# Editing a nanobody against a DUF2325 domain-containing protein

The target was a DUF2325 domain-containing protein from Nitrospinota, possibly a single domain of it. The binding site combined a helix face with a neighbouring strand. All structures and binding changes described here are computational predictions, not experimental observations.

Target sequence: MSVAIIGGLDRLKRSYERECRNRGFDARVFSQRIPNMARRMDGVNRILIFTGTVAHPMVTEAVRVAKENNIPVDRCHSSSISALKRCLSGLI

Starting nanobody: DVQLVESGGGSVQAGGSLRLSCAASGRTYSIEFMAWFRQAPGKEREFVVAINWESGSASYADSVKGRFTISVDNAKDTVYLQMNSLKPEDTAVYYCAAYVVDRSTNRLYEYWGLGTQVTVSS

This is the structural model for those sequences.
Amino acid sequence: MSVAIIGGLDRLKRSYERECRNRGFDARVFSQRIPNMARRMDGVNRILIFTGTVAHPMVTEAVRVAKENNIPVDRCHSSSISALKRCLSGLI
Amino acid sequence: DVQLVESGGGSVQAGGSLRLSCAASGRTYSIEFMAWFRQAPGKEREFVVAINWESGSASYADSVKGRFTISVDNAKDTVYLQMNSLKPEDTAVYYCAAYVVDRSTNRLYEYWGLGTQVTVSS
């Protein structure tokens, strides 16, 4: 299962990836705004948004891409590793 | 669900001002933030501004910073977009959007208004 993580702290990117791998998820982390987000969502099954540490345009772009590709979008309240662990458990 | 109704569009000469409103109804307490987008003929829809429903914290596209101001009136479940120093390049249909979290599932949803036309003539 491939999960796209939107937002969060750039310094935790590798930690987010490792935590996802530990649970059998293939993670793609978008901690900063990038153009053409849609082209980087190929094969993504779920989107998880750290709403407390994300720019508004990143959320609006992720939701647009999700709608176009029928990908469910979930909110994770904070961007700590502890919060990610809880949010990933809800995806099972 | 959330329903959105835009109003306040119209025609104005360059340098003029308009105030757009977006009235929200339904499950408005579940809104995370509201946004305005615009779409000019022959162009892709673009982000203009967003505001957090509860805190009032806002983000602006660079092209409108200093000219546009967004605010929220939670008593009326309405966001306002004050548009000053309007330019012909601001001509577009302006759309209101709401970003809503279902607290029971943590699923994030997007709802749209039908849009309001803004025309700025030179």
């Amino acid at each position: 299962m491939s999960v796209a993580i939107i937002g969060g702290l750039d310094r935790l990117k590798r930690s987010y990836e490792r935590e996802c791998r530990n649970r059998g998820f293939d993670a793609r982390v978008f901690s900063q705004r990038i153009p053409n987000m849609a082209r980087r969502m190929d094969g993504v099954n779920r989107i998880l948004i750290f709403t407390g540490t994300v720019a508004h345009p990143m959320v609006t772009e992720a939701v647009r891409v999700a709608k176009e590709n029928n990908i469910p979008v979930d909110r994770c309240h904070s961007s700590s590793i502890s919060a990610l662990k809880r949010c990933l458990s809800g995806l099972i | 669900d959330v329903q959105l109704v835009e109003s306040g569009g119209g025609s104005v000469q360059a340098g003029g001002s308009l105030r757009l409103s977006c009235a929200a109804s339904g499950r408005t307490y579940s809104i995370e933030f509201m946004a305005w987008f615009r779409q000019a003929p022959g162009k892709e829809r673009e982000f203009v501004v967003a505001i957090n429903w509860e805190s009032g914290s806002a983000s602006y596209a660079d092209s409108v910073k200093g000219r546009f101001t967004i605010s929220v009136d939670n008593a009326k479940d309405t966001v306002y977009l004050q548009m000053n120093s309007l330019k012909p390049e601001d001509t577009a249909v302006y759309y209101c959007a709401a970003y809503v979290v279902d607290r029971s599932t943590n699923r994030l949803y997007e709802y749209w208004g039908l849009g309001t036309q803004v025309t700025v003539s030179s």

Numbering is sequential along each chain and follows no antibody scheme. Edits always refer to the nanobody, and target residues are identified as such.

At the start, CDR1, CDR2, part of CDR3 and two framework phenylalanines covered target helix residues H56, P57, V59, T60 and V63. CDR3 also ran along the target strand carrying V73, D74 and R75. Each mutant was compared with the parent sequence, meaning the best design up to that point.

## L108->I

L108 in CDR3 lay against target V73 and shared a backbone hydrogen bond with it. Isoleucine was predicted to strengthen binding, and the mutant became the parent sequence. I108 kept that bond and contacted target I49, V73, D74 and R75, while nanobody E32 gained packing against target R75. The β-branched side chain, well suited to strands, probably fitted this surface more closely.

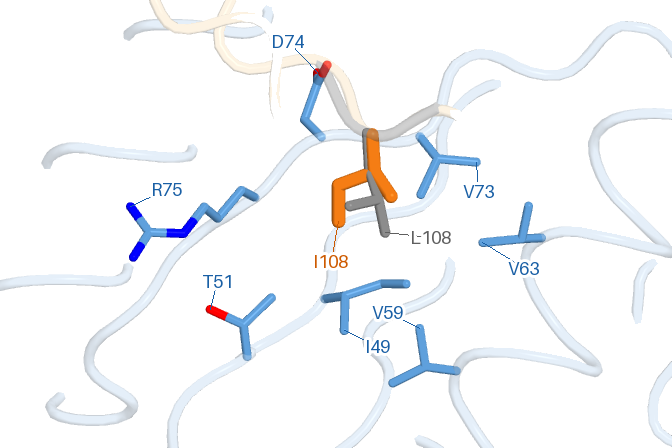
L108->I is shown near target I49, V73, D74 and R75, with the old side chain gray, the new one orange and target residues blue. Here and below, any dashes link polar atoms that lie close in one sampled model; the text counts only contacts that most of the models share.

## I108->F

The same position, with isoleucine resting on target I49 and V73 to R75, was next given an aromatic ring. Predicted affinity decreased, so isoleucine stayed. F108 kept the backbone bond and reached target T51, V59 and V63, but lost target I49 and D74. Fit along the strand apparently mattered more than reach.

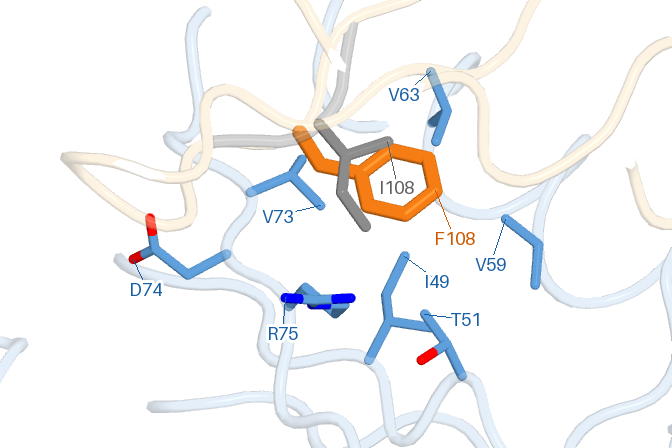
I108->F is shown among target I49, T51, V59, V63, V73 and R75.

## T105->Y

T105 in CDR3 only grazed target D74. With tyrosine there, the predicted effect was strongly negative, and no reliable binding pose emerged. So slight a contact does not explain the loss; threonine may have supported the loop's shape.

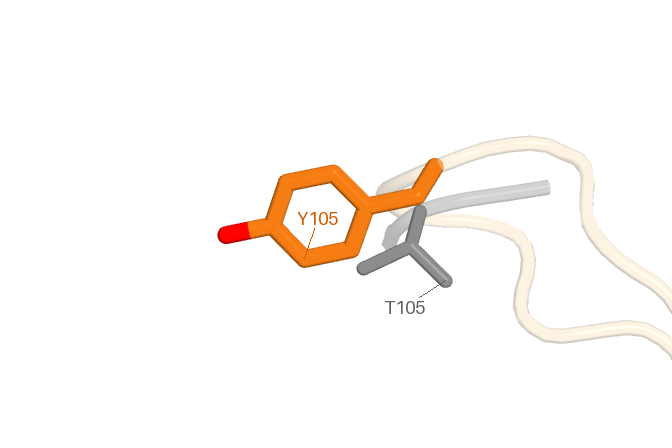
T105->Y is shown with no target residue close enough to draw.

## T105->H and R107->W

Alongside the peripheral T105, CDR3 residue R107 touched target P72 and formed a salt bridge with target D74, despite the like charge of target R46 nearby. The double mutant was predicted to bind far more weakly. H105 stayed peripheral, W107 hydrogen-bonded to and lay against target D74, and nanobody I108 lost contact with that aspartate. Losing the salt bridge was a plausible cost, though either edit could have been responsible.

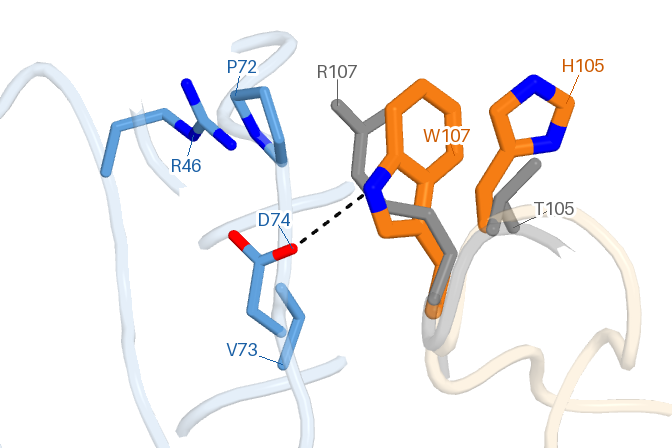
T105->H and R107->W are shown with target R46, P72, V73 and D74.

## F33->W and R103->H

F33 in CDR1 rested on target H56, V59 and T60, while R103 in CDR3 sat near the similarly charged target R75. Together the edits were predicted to weaken binding greatly, and the complex could not be modelled with confidence. Tryptophan may have been too bulky for the helix face, but its effect was not isolated.

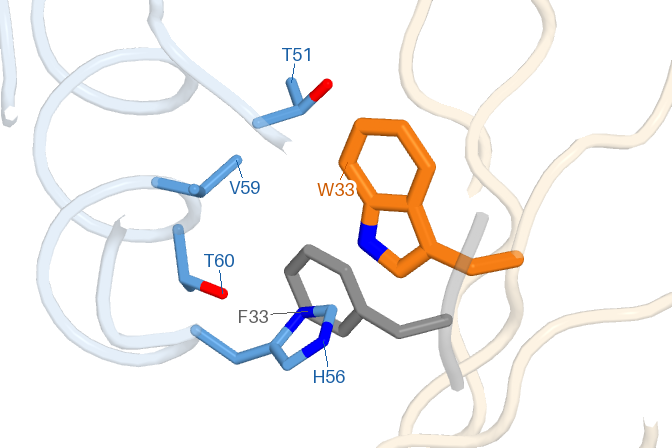
F33->W is shown beside target T51, H56, V59 and T60.

## E32->Y, A50->D and T105->N

E32 in CDR1 contacted target T51 and made a salt bridge with target R75. A50 in CDR2 lay against target H56, and T105 skimmed target D74. Predicted affinity decreased sharply, with no dependable pose. Placing a charge at the snug position 50 could have been costly, although the three effects could not be separated.

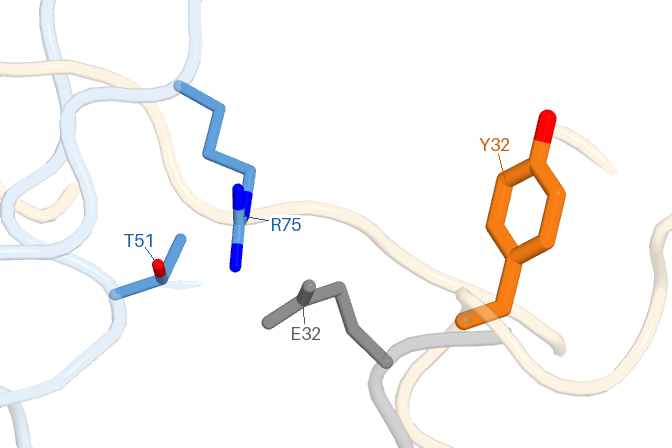
E32->Y is shown near target T51 and R75, with the mutant overlaid on the parent's pose.

## A50->S, N52->T and N106->D

In CDR2, A50 touched target H56 and N52 hydrogen-bonded to it. N106 in CDR3 held target R75 through packing and hydrogen bonds to its backbone. The predicted effect was large and negative.

S50 and T52 both hydrogen-bonded to target H56, and D106 kept the backbone pairing while forming a salt bridge with target R75. However, nanobody E32 lost its packing and salt bridge with that arginine, and framework F47 lost contact with target H56. The new polar contacts may have displaced existing ones, but no single edit could be blamed.

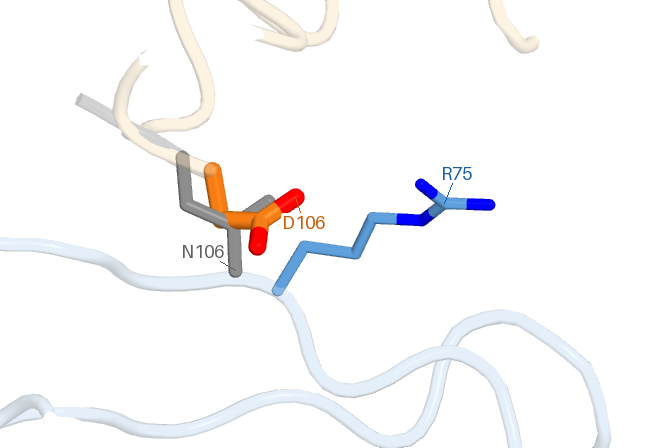
N106->D is shown with target R75.

## N52->Y and S57->Q

Both edits lay in CDR2, where N52 hydrogen-bonded to target H56 and S57 hardly reached it. The mutant was predicted to bind more weakly. Y52 lay against target H56, bonded to it through the backbone and also hydrogen-bonded to the backbone of target V54. Q57 remained marginal, and nanobody R107 gained contact with target V73. These added contacts did not account for the decline.

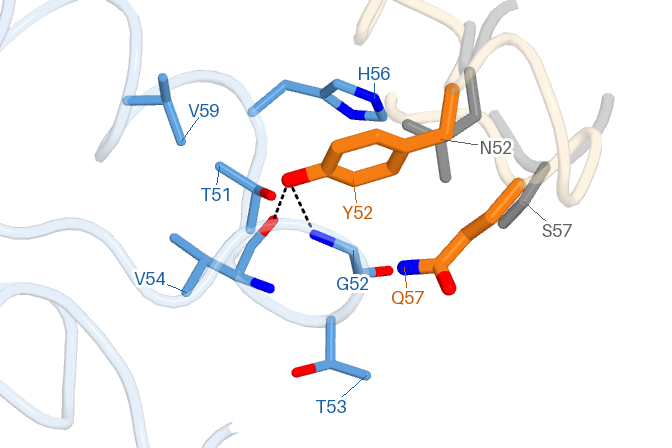
N52->Y and S57->Q are shown near target T53, V54, H56 and V59.

## S59->W

S59 in CDR2 sat against target H56 and hydrogen-bonded to it. Tryptophan was predicted to weaken binding severely and gave no trustworthy pose. It removed the hydroxyl and probably crowded the histidine.

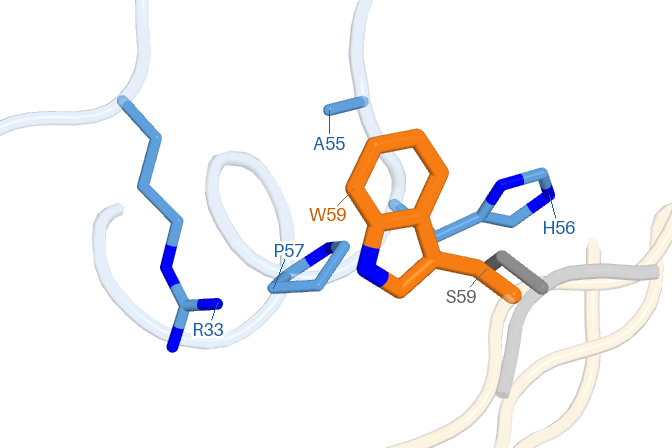
S59->W is shown near target R33, A55, H56 and P57.

## F33->Y

This edit added a hydroxyl to the CDR1 ring covering target H56, V59 and T60. Predicted affinity decreased steeply, and the binding pose became uncertain. Together with the earlier tryptophan mutant, this suggested a close-fitting site with little tolerance for a larger or more polar ring.

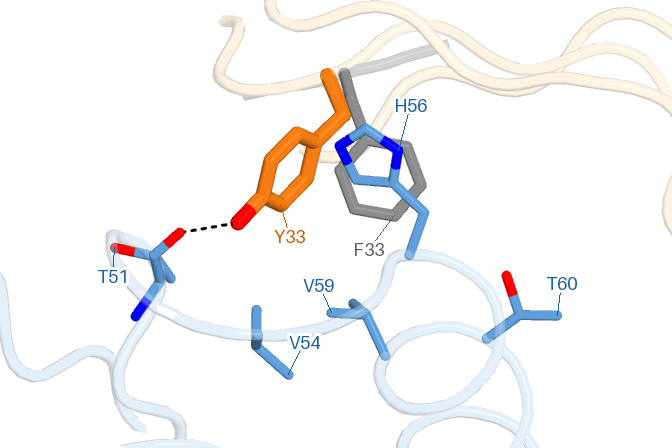
F33->Y is shown with target T51, V54, H56, V59 and T60.

## E32->D and N106->R

Both original residues engaged target R75, E32 by a salt bridge and N106 by backbone hydrogen bonds and packing. The predicted effect was strongly negative, and no pose was well supported. An arginine at 106 may have repelled target R75, though the shortened acid at 32 could also have contributed.

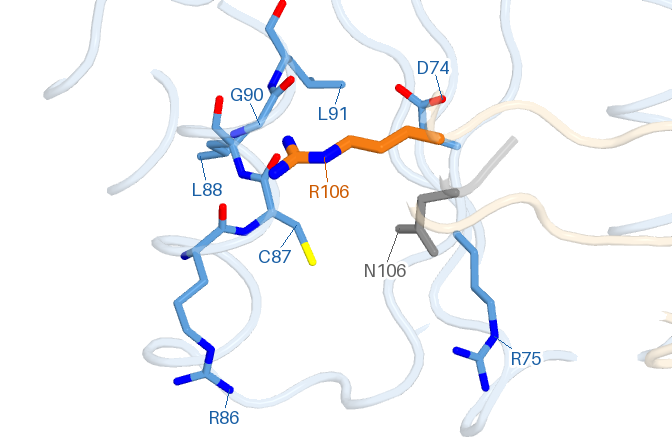
N106->R is shown near target D74, R75, R86 and C87, with the mutant overlaid on the parent's pose.

## A58->T and T105->N

A58 in CDR2 and T105 in CDR3 made only glancing contact with target H56 and D74, respectively. The mutant was predicted to bind much more weakly and lacked a reliable pose. The contacts offered no explanation, but every mutant that replaced T105 fared poorly, consistent with a role in shaping CDR3.

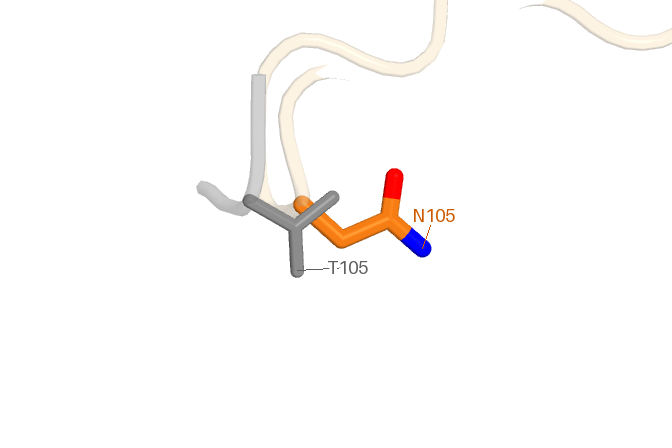
T105->N is shown with no target residue within drawing range.

## R103->D

R103 placed a positive charge of CDR3 near target R75. Reversing it with aspartate was predicted to weaken binding, and the edit was dropped. D103 did form a salt bridge with target R75, and nanobody N106 gained a hydrogen bond to that arginine, while nanobody E32 lost its packing there. Complementary charge alone was evidently insufficient; the short side chain may have imposed an awkward geometry.

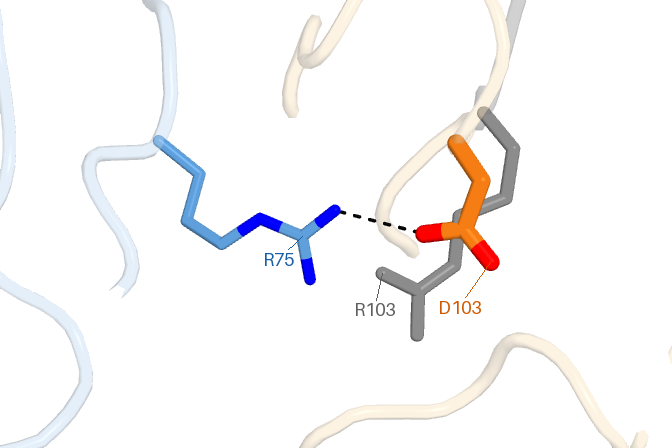
R103->D is shown beside target R75.

## R103->E and E110->D

These CDR3 edits replaced the arginine near target R75 and shortened a glutamate that rested on target V63. Predicted affinity increased, and both entered the parent sequence.

E103 formed a salt bridge with target R75. D110 stayed on target V63 and added packing and a salt bridge with target K67. Nanobody N106 and E32 changed as they had with D103, and nanobody R107 gained contact with target V73. The gain could have come from glutamate's longer reach at 103, the new lysine pairing, or both.

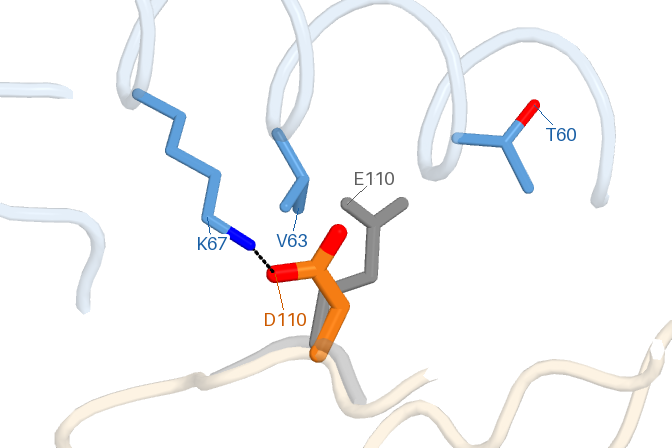
E110->D is shown with target T60, V63 and K67.

## E32->L, I51->M and N52->G

E32 in CDR1 still formed a salt bridge with target R75. In CDR2, I51 scarcely contacted target H56, whereas N52 hydrogen-bonded to it. The combination was predicted to strengthen binding and was carried forward.

L32 only brushed target T51, M51 and G52 only brushed target H56, and framework F47 lost its contact with that histidine. These losses did not explain the improvement. With E103 now pairing with target R75, the acid at 32 may have been redundant, and glycine may have relaxed CDR2, but neither idea was tested separately.

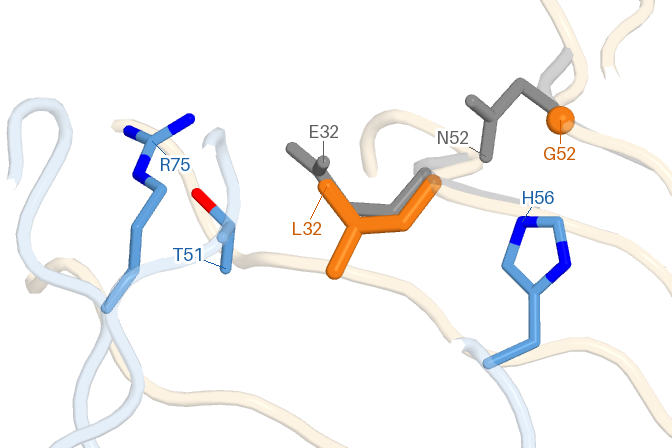
E32->L and N52->G are shown with target T51, H56 and R75.

## N106->E

N106 in CDR3 lay against target R75 and hydrogen-bonded to it, including backbone to backbone. Glutamate left predicted affinity essentially unchanged, so asparagine was retained. E106 kept the backbone bond and packing, formed a salt bridge with target R75 and hydrogen-bonded to target H77. The cost of desolvating another acid near E103 may have offset these gains.

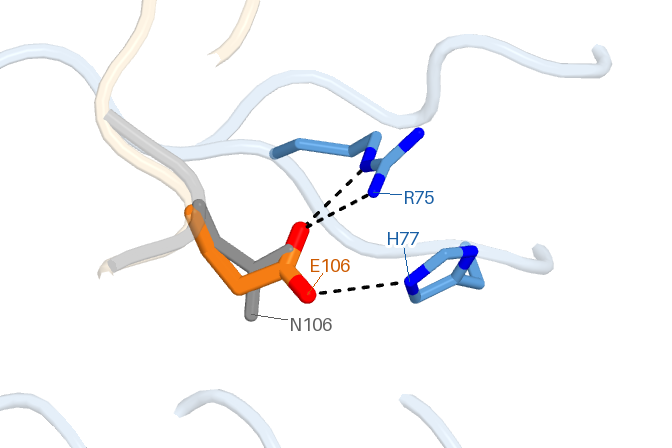
N106->E is shown with target R75 and H77.

## The resulting design and the target's preferences

The best design carried E32->L, I51->M, N52->G, R103->E, L108->I and E110->D. It was predicted to bind far more tightly than the starting nanobody, with a confidently modelled interface.

Final nanobody: DVQLVESGGGSVQAGGSLRLSCAASGRTYSILFMAWFRQAPGKEREFVVAMGWESGSASYADSVKGRFTISVDNAKDTVYLQMNSLKPEDTAVYYCAAYVVDESTNRIYDYWGLGTQVTVSS

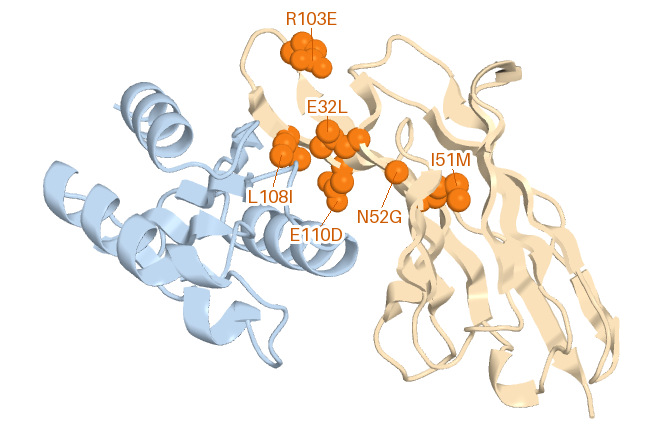
The whole final complex is shown with the target pale blue, the nanobody pale orange and side chains that differ from the start as orange spheres.

On the target helix, the predictions favored phenylalanine at nanobody position 33 and small side chains beside target H56, namely A50 and the hydrogen-bonding S59. Nanobody F37, F47 and Y99 completed this surface but were never varied.

Along the target strand, they favored backbone pairing through nanobody positions 106 and 108, with isoleucine preferred over leucine or phenylalanine at 108 and asparagine or glutamate acceptable at 106. The favored design also paired nanobody E103 with target R75, nanobody R107 with target D74, and nanobody D110 with target K67, although none of these bridges was shown to help on its own. The polar contacts at nanobody positions 32 and 52 were dispensable in this setting.

The predictions argued against larger side chains at nanobody positions 33 and 59, aspartate alone at 103, and replacing T105 despite its slight contact. Added contacts or salt bridges did not by themselves ensure higher predicted affinity.